# Editing a minibinder against a bacterial VOC family protein

The target was a bacterial VOC family protein.

Target sequence: MGKTIILAIKTAFENLEDSPLQVFPKSVNGSKIGKEGRIRNLSDGGKYNMLRSMMQVFVKNSMEAVALYQKAFDAELLCAYPDGSGCYMHSELNAYGQILAVSEISEDVTIGNTMMFCFHLGEGHENQIQKAYEVLKEGASNDTPVGPCDYSPCQFKLIDKFGVCWCLFV

Starting binder sequence: SYKERIKELIRELNRVLYPLGPGSPDENVARAMAIIREILDLYEMADDIDEKLEQEIIEVLSLGLSILRRIRRERAQ

The predicted pose of the binder on its target:
Amino acid sequence: MGKTIILAIKTAFENLEDSPLQVFPKSVNGSKIGKEGRIRNLSDGGKYNMLRSMMQVFVKNSMEAVALYQKAFDAELLCAYPDGSGCYMHSELNAYGQILAVSEISEDVTIGNTMMFCFHLGEGHENQIQKAYEVLKEGASNDTPVGPCDYSPCQFKLIDKFGVCWCLFV
Amino acid sequence: SYKERIKELIRELNRVLYPLGPGSPDENVARAMAIIREILDLYEMADDIDEKLEQEIIEVLSLGLSILRRIRRERAQ
């Protein structure tokens, strides 16, 4: 299976090598079709003075972390920069419309107490809260299981197995 | 071995790809393309690439191709 995919990549790359492109702009008379198509979310920056924003975590065993977050948040892997040793030097996920960046760290991890990532999903998304909790709770600490709190009928909090602090609520 | 050389090239390609954009010098674009070519050549010669390394090859080459296509598209505008 992988050989078929790599052959397709090779073919596309060879077409790229063999197709010189002119460097000057082609904007006159040109259609503007093909310049758009970015998926918009709050990480996009939109009308604000930035190109985009992201939540970034530094973890050990980043490929495992990415797989965990894909399962927990139904996240789409947008890009990955593997390091050749079974880890991601850097990666980016789309989690509920927010870019979540996951990068490998080589130093010892220190869990602080001043940061927490929050996803406020809103009413009607209780199943997503429950799914994320069931996936993330393995190896987690300091967890507040799914249930009501002062400001939401459905919330959980925890520190996951990679040391990342989460709060998800409706 | 071919396997260990491929792992080294994946690391180097990612270092080259990370800062790469339409404003990058032509030599940086050429370097990325040369590394991709070498990974592809080594992959064809190797007969012991495990599934994990094969997935990493797919990921880095797919990323590289996407970035290079974007650069060519944007430079053509």

Every structure and binding effect described here was predicted by computer, not measured.

## The target's helical face and nearby contacts

The first variant combined two binder edits, Tyr43 to Phe in helix 2 and Leu63 to Thr in helix 3. Tyr43 had rested against target Lys3 and Ile6, and Leu63 against target Tyr81. Predicted binding was stronger, and this became the running best. Phe43 kept the same partners, while Thr63 touched target Cys79 and Tyr81 and hydrogen-bonded to the backbone of target Ala80. That bond may have helped, though neither edit was tested alone.

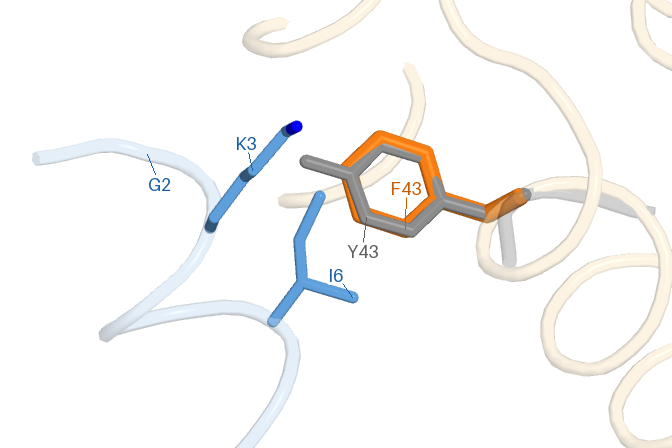
Binder Tyr43 to Phe beside target Gly2, Lys3 and Ile6, with the old side chain gray, the new one orange and target residues blue. Here and below, any dashes link polar atoms that lie close in one sampled model; only those that persist from model to model count as bonds in the text.

Binder Arg70 to Phe replaced a helix 3 residue with no consistent target contact. The predicted effect was negative, and the binder could no longer be placed reliably. The contacts offered no explanation.

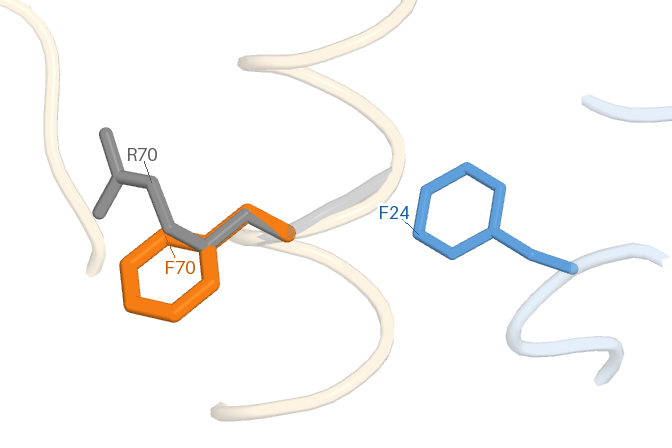
Binder Arg70 to Phe near target Phe24, with the variant overlaid on the earlier pose.

In helix 2, binder Glu44 to Tyr removed a salt bridge with target Lys10. The edit was predicted to be harmless, but with no gain it was not kept. Tyrosine lay against target Ile6 and Lys10 and hydrogen-bonded to the backbone of target Leu7, perhaps offsetting the lost charge pair.

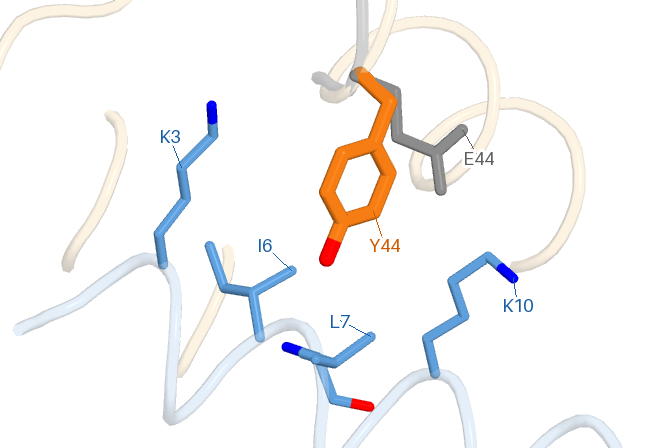
Binder Glu44 to Tyr with target Lys3, Ile6, Leu7 and Lys10.

Next came binder Leu17 to Trp in helix 1, together with Leu68 to Ile in helix 3. Leu17 had only grazed target Tyr81, while Leu68 leaned on target Leu16. This variant was a poorer predicted binder, with an uncertain pose. Either tryptophan's bulk or isoleucine's branching near the backbone could have spoiled the fit.

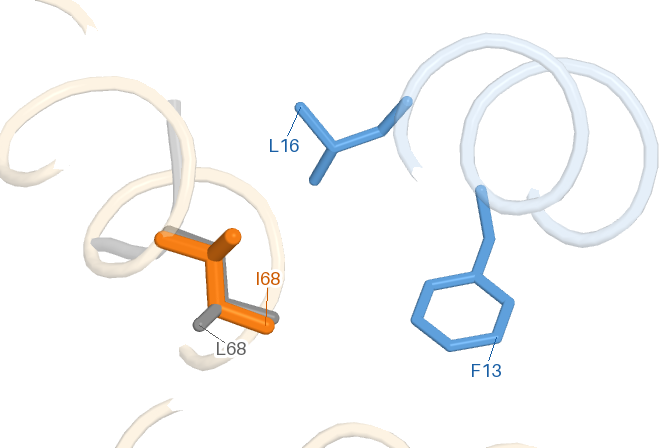
Binder Leu68 to Ile near target Phe13 and Leu16, superimposed on the earlier pose.

## The strands and loop around target Tyr81

Binder Glu54 to Arg and Glu56 to Asp were made together in helix 3. Glu54 had touched target Gly2. Glu56 had contacted target Met63, Pro82 and Gly84 and hydrogen-bonded to the backbone of target Gly84 and Gly86, despite the like charge of target Asp83 nearby. Predicted binding was much weaker, and no dependable pose emerged. Aspartate may have been too short to reach the loop, or arginine poorly suited to the positive start of a target helix.

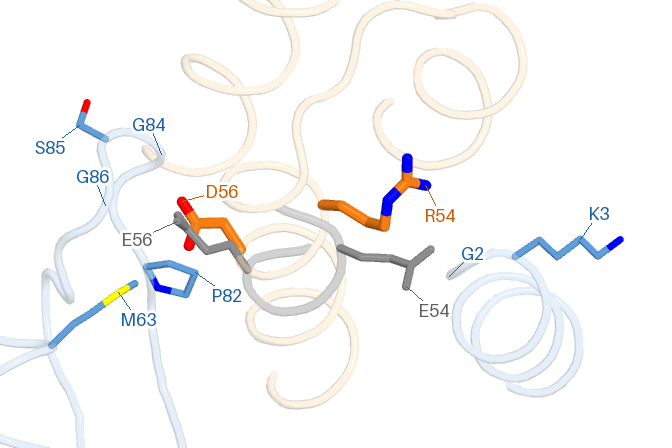
Binder Glu56 to Asp and Glu54 to Arg with target Gly2, Lys3, Met63, Pro82 and Gly84 through Gly86.

Binder Thr63 to Arg altered the residue that sat against target Cys79 and Tyr81 and bonded to the Ala80 backbone. It was predicted to be harmful, leaving the binder's position unresolved. A long, charged side chain probably could not reproduce threonine's close approach to the strand.

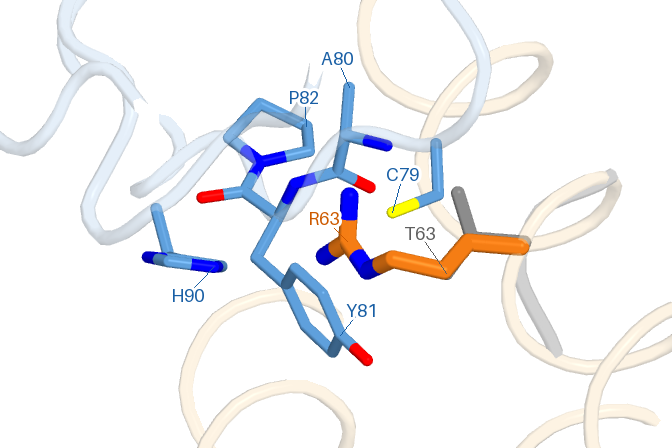
Binder Thr63 to Arg near target Cys79 through Pro82 and His90, laid onto the earlier pose.

In helix 1, binder Asn14 touched target Tyr81 and Met89 and hydrogen-bonded to the backbone of target Pro82. Editing Asn14 to Gln had a strongly negative predicted effect, and the complex became uncertain. Glutamine offers the same amide one carbon farther out, which suggested there was little room for extra length.

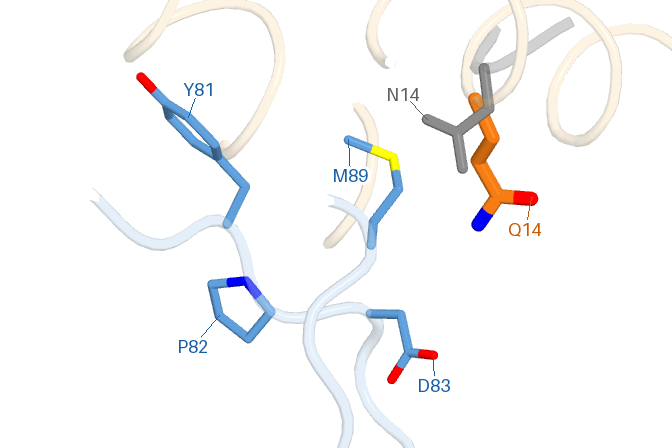
Binder Asn14 to Gln with target Tyr81, Pro82, Asp83 and Met89.

One turn along, binder Tyr18 to Ser removed a ring that lay against target Tyr81, Met89 and His90. The result was a far poorer predicted binder with no trustworthy placement. Serine was presumably too small to cover this largely aromatic patch.

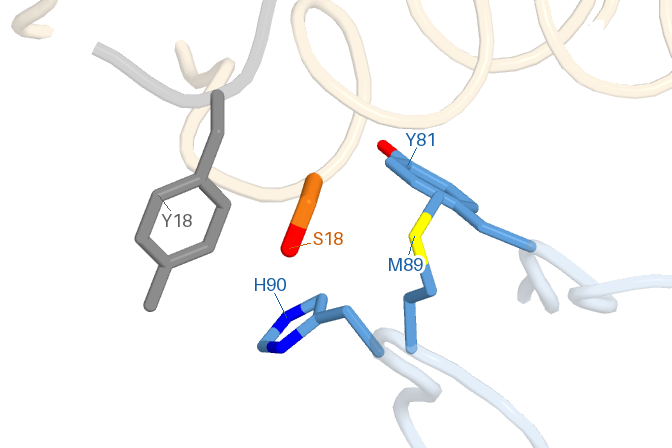
Binder Tyr18 to Ser with target Tyr81, Met89 and His90.

Binder Glu59 to Asp shortened a helix 3 residue that contacted target Ala80, Pro82 and Tyr88, with a hydrogen bond to the tyrosine. Predicted binding was essentially unchanged, and Glu59 stayed. Aspartate preserved all those interactions, so either acid apparently could reach.

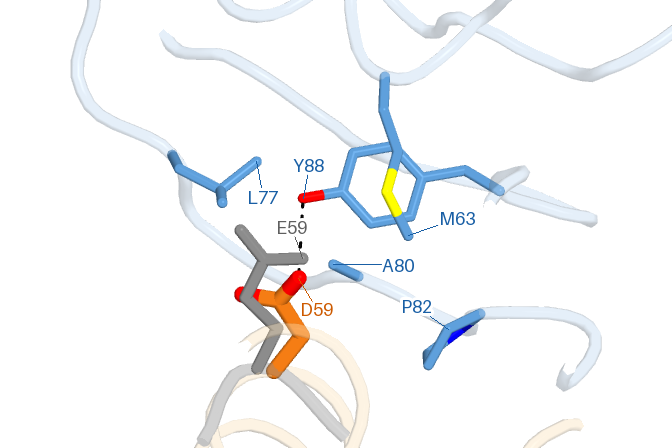
Binder Glu59 to Asp with target Met63, Leu77, Ala80, Pro82 and Tyr88.

Binder Ser62 to Thr was then paired with Thr63 to Leu, restoring the original residue there. Ser62 had scarcely met target Ile9, whereas Thr63 held the target strand from Cys79 to Tyr81. The pair was predicted to be harmful and gave no settled pose. Leucine lacks a hydroxyl to bond with target Ala80, a plausible cause, although the neighboring edit may have contributed.

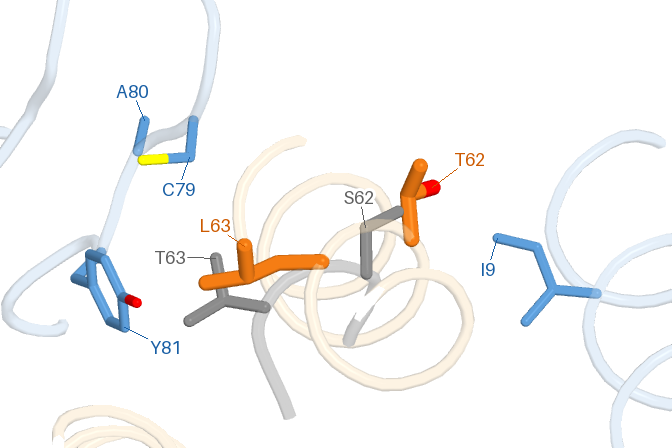
Binder Thr63 to Leu and Ser62 to Thr with target Ile9, Cys79, Ala80 and Tyr81.

## Around target Ile9, Phe13 and Leu16

Binder Met33 to Glu put a charge on a helix 2 position touching target Phe13 and Glu17. The predicted effect was neutral, and the edit was set aside. Glutamate still reached target Phe13 but no longer Glu17, while binder Leu65 picked up target Leu16. Methionine's particular contacts seemed dispensable.

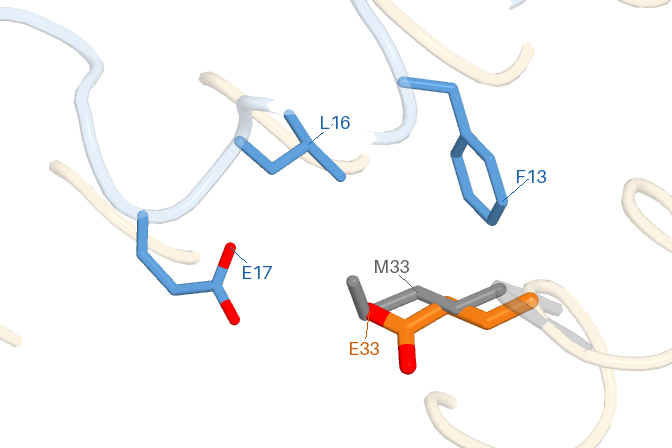
Binder Met33 to Glu with target Phe13, Leu16 and Glu17.

Late in helix 3, binder Arg72 touched target Pro20 and hydrogen-bonded to the backbone of target Leu16 and Ser19. With Arg72 to Met, predicted binding was weaker. Methionine merely rested on target Leu16, and two distant contacts, with target Asp83 and Ala80, disappeared. Backbone carbonyls at the end of a helix welcome hydrogen-bond donors, which likely favored arginine.

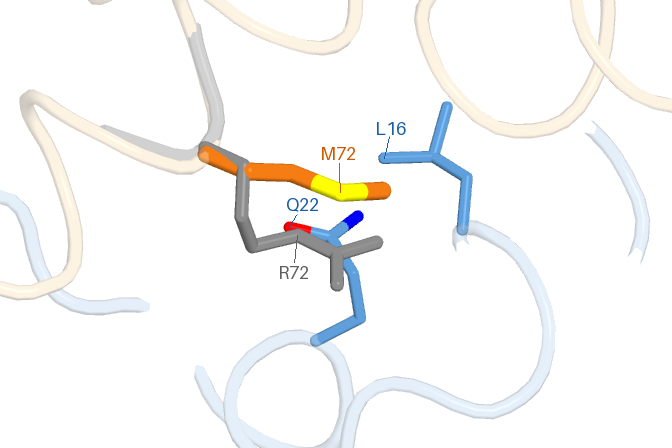
Binder Arg72 to Met near target Leu16 and Gln22, with the old binder laid onto the new pose.

Binder Ser62 to His enlarged the helix 3 residue that just brushed target Ile9. It was predicted to be helpful and joined the running best. Histidine made only the same faint contact, so the interface did not explain the gain.

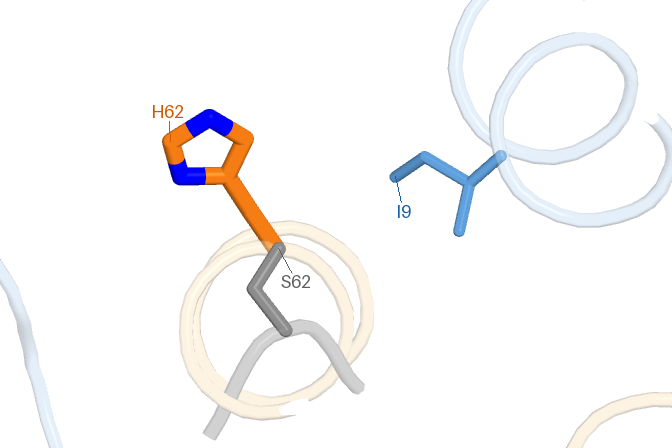
Binder Ser62 to His beside target Ile9.

## The loop near target Pro82 and the helix opposite binder helix 3

Binder Asn14 to Ser shortened the residue that touched target Tyr81 and Met89 and bonded to the Pro82 backbone. Predicted binding was much stronger, making this the new running best. Serine lost target Met89 but kept the Tyr81 contact and the hydrogen bond. Binder Ile10 now reached target Pro82 and Gly84, and binder Leu17 settled against target Tyr81. Taken with the glutamine result, this suggested that a smaller residue let helix 1 sit closer.

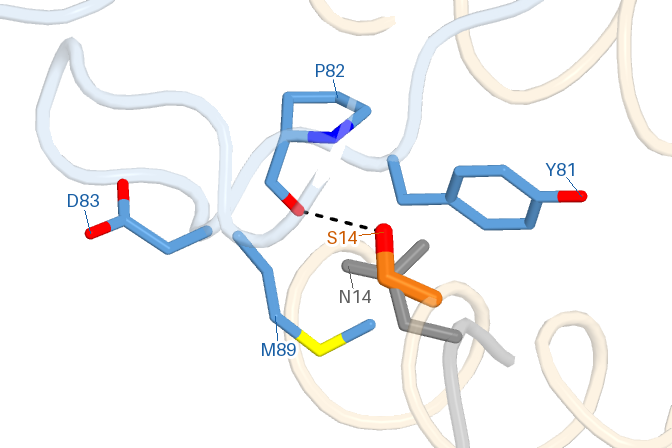
Binder Asn14 to Ser with target Tyr81, Pro82, Asp83 and Met89.

Binder Arg11 to Lys changed a helix 1 residue that touched target Asp83 and hydrogen-bonded to its backbone. The swap was predicted to be harmless and was not carried forward. Lysine kept the contact without the bond, which therefore seemed to add little.

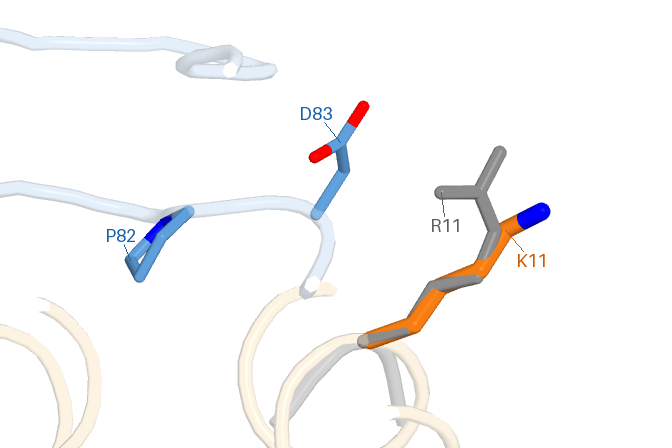
Binder Arg11 to Lys with target Pro82 and Asp83.

In helix 3, binder Leu65 to Asp replaced a hydrophobic contact with target Ala12 and Phe13. Predicted binding stayed about level, so leucine remained. Aspartate only skimmed those residues and target Leu16, but binder Arg69 gained a hydrogen bond to the backbone of target Ala12, possibly compensating.

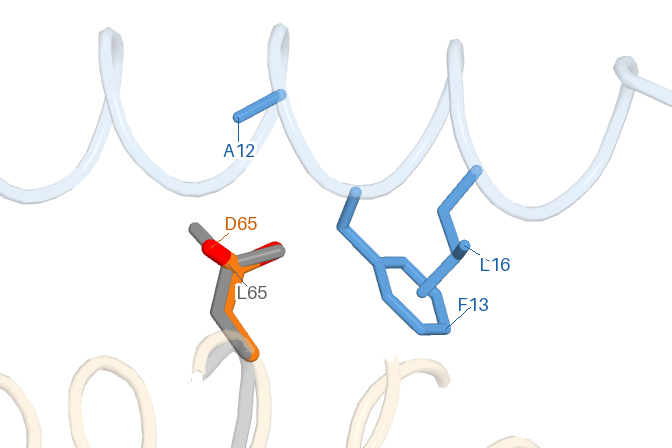
Binder Leu65 to Asp with target Ala12, Phe13 and Leu16.

## The whole interface

The best design carried binder Asn14 to Ser, Tyr43 to Phe, Ser62 to His and Leu63 to Thr. It was a far better predicted binder than the starting design, with a confidently modelled interface.

Final binder sequence: SYKERIKELIRELSRVLYPLGPGSPDENVARAMAIIREILDLFEMADDIDEKLEQEIIEVLHTGLSILRRIRRERAQ

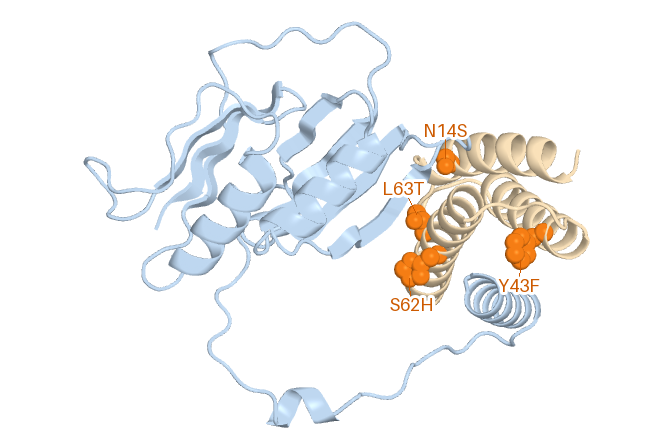
The final complex, with the target pale blue, the binder pale orange and the side chains that differ from the start as orange spheres.

The predictions favored a close fit to the target stretch from Cys79 to Gly86. That meant a small hydrogen-bonding residue at binder 14, a large aromatic at 18 and threonine at 63. Binder Glu56, bonded to the loop backbone, also looked worth keeping, although it was only changed as part of a pair.

Against the target's helical face, the favored design used hydrophobic binder residues, including Phe43, Ile58, Leu61 and Leu68, with Arg72 bonding to the target backbone. Histidine was preferred at binder 62 for unclear reasons. Binder positions 11, 33, 44, 59 and 65 each tolerated the one replacement tried.

The predictions argued against lengthening binder residue 14, shrinking 18 to serine, putting arginine at 63, or trading Arg70 or Arg72 for the hydrophobic residues tested.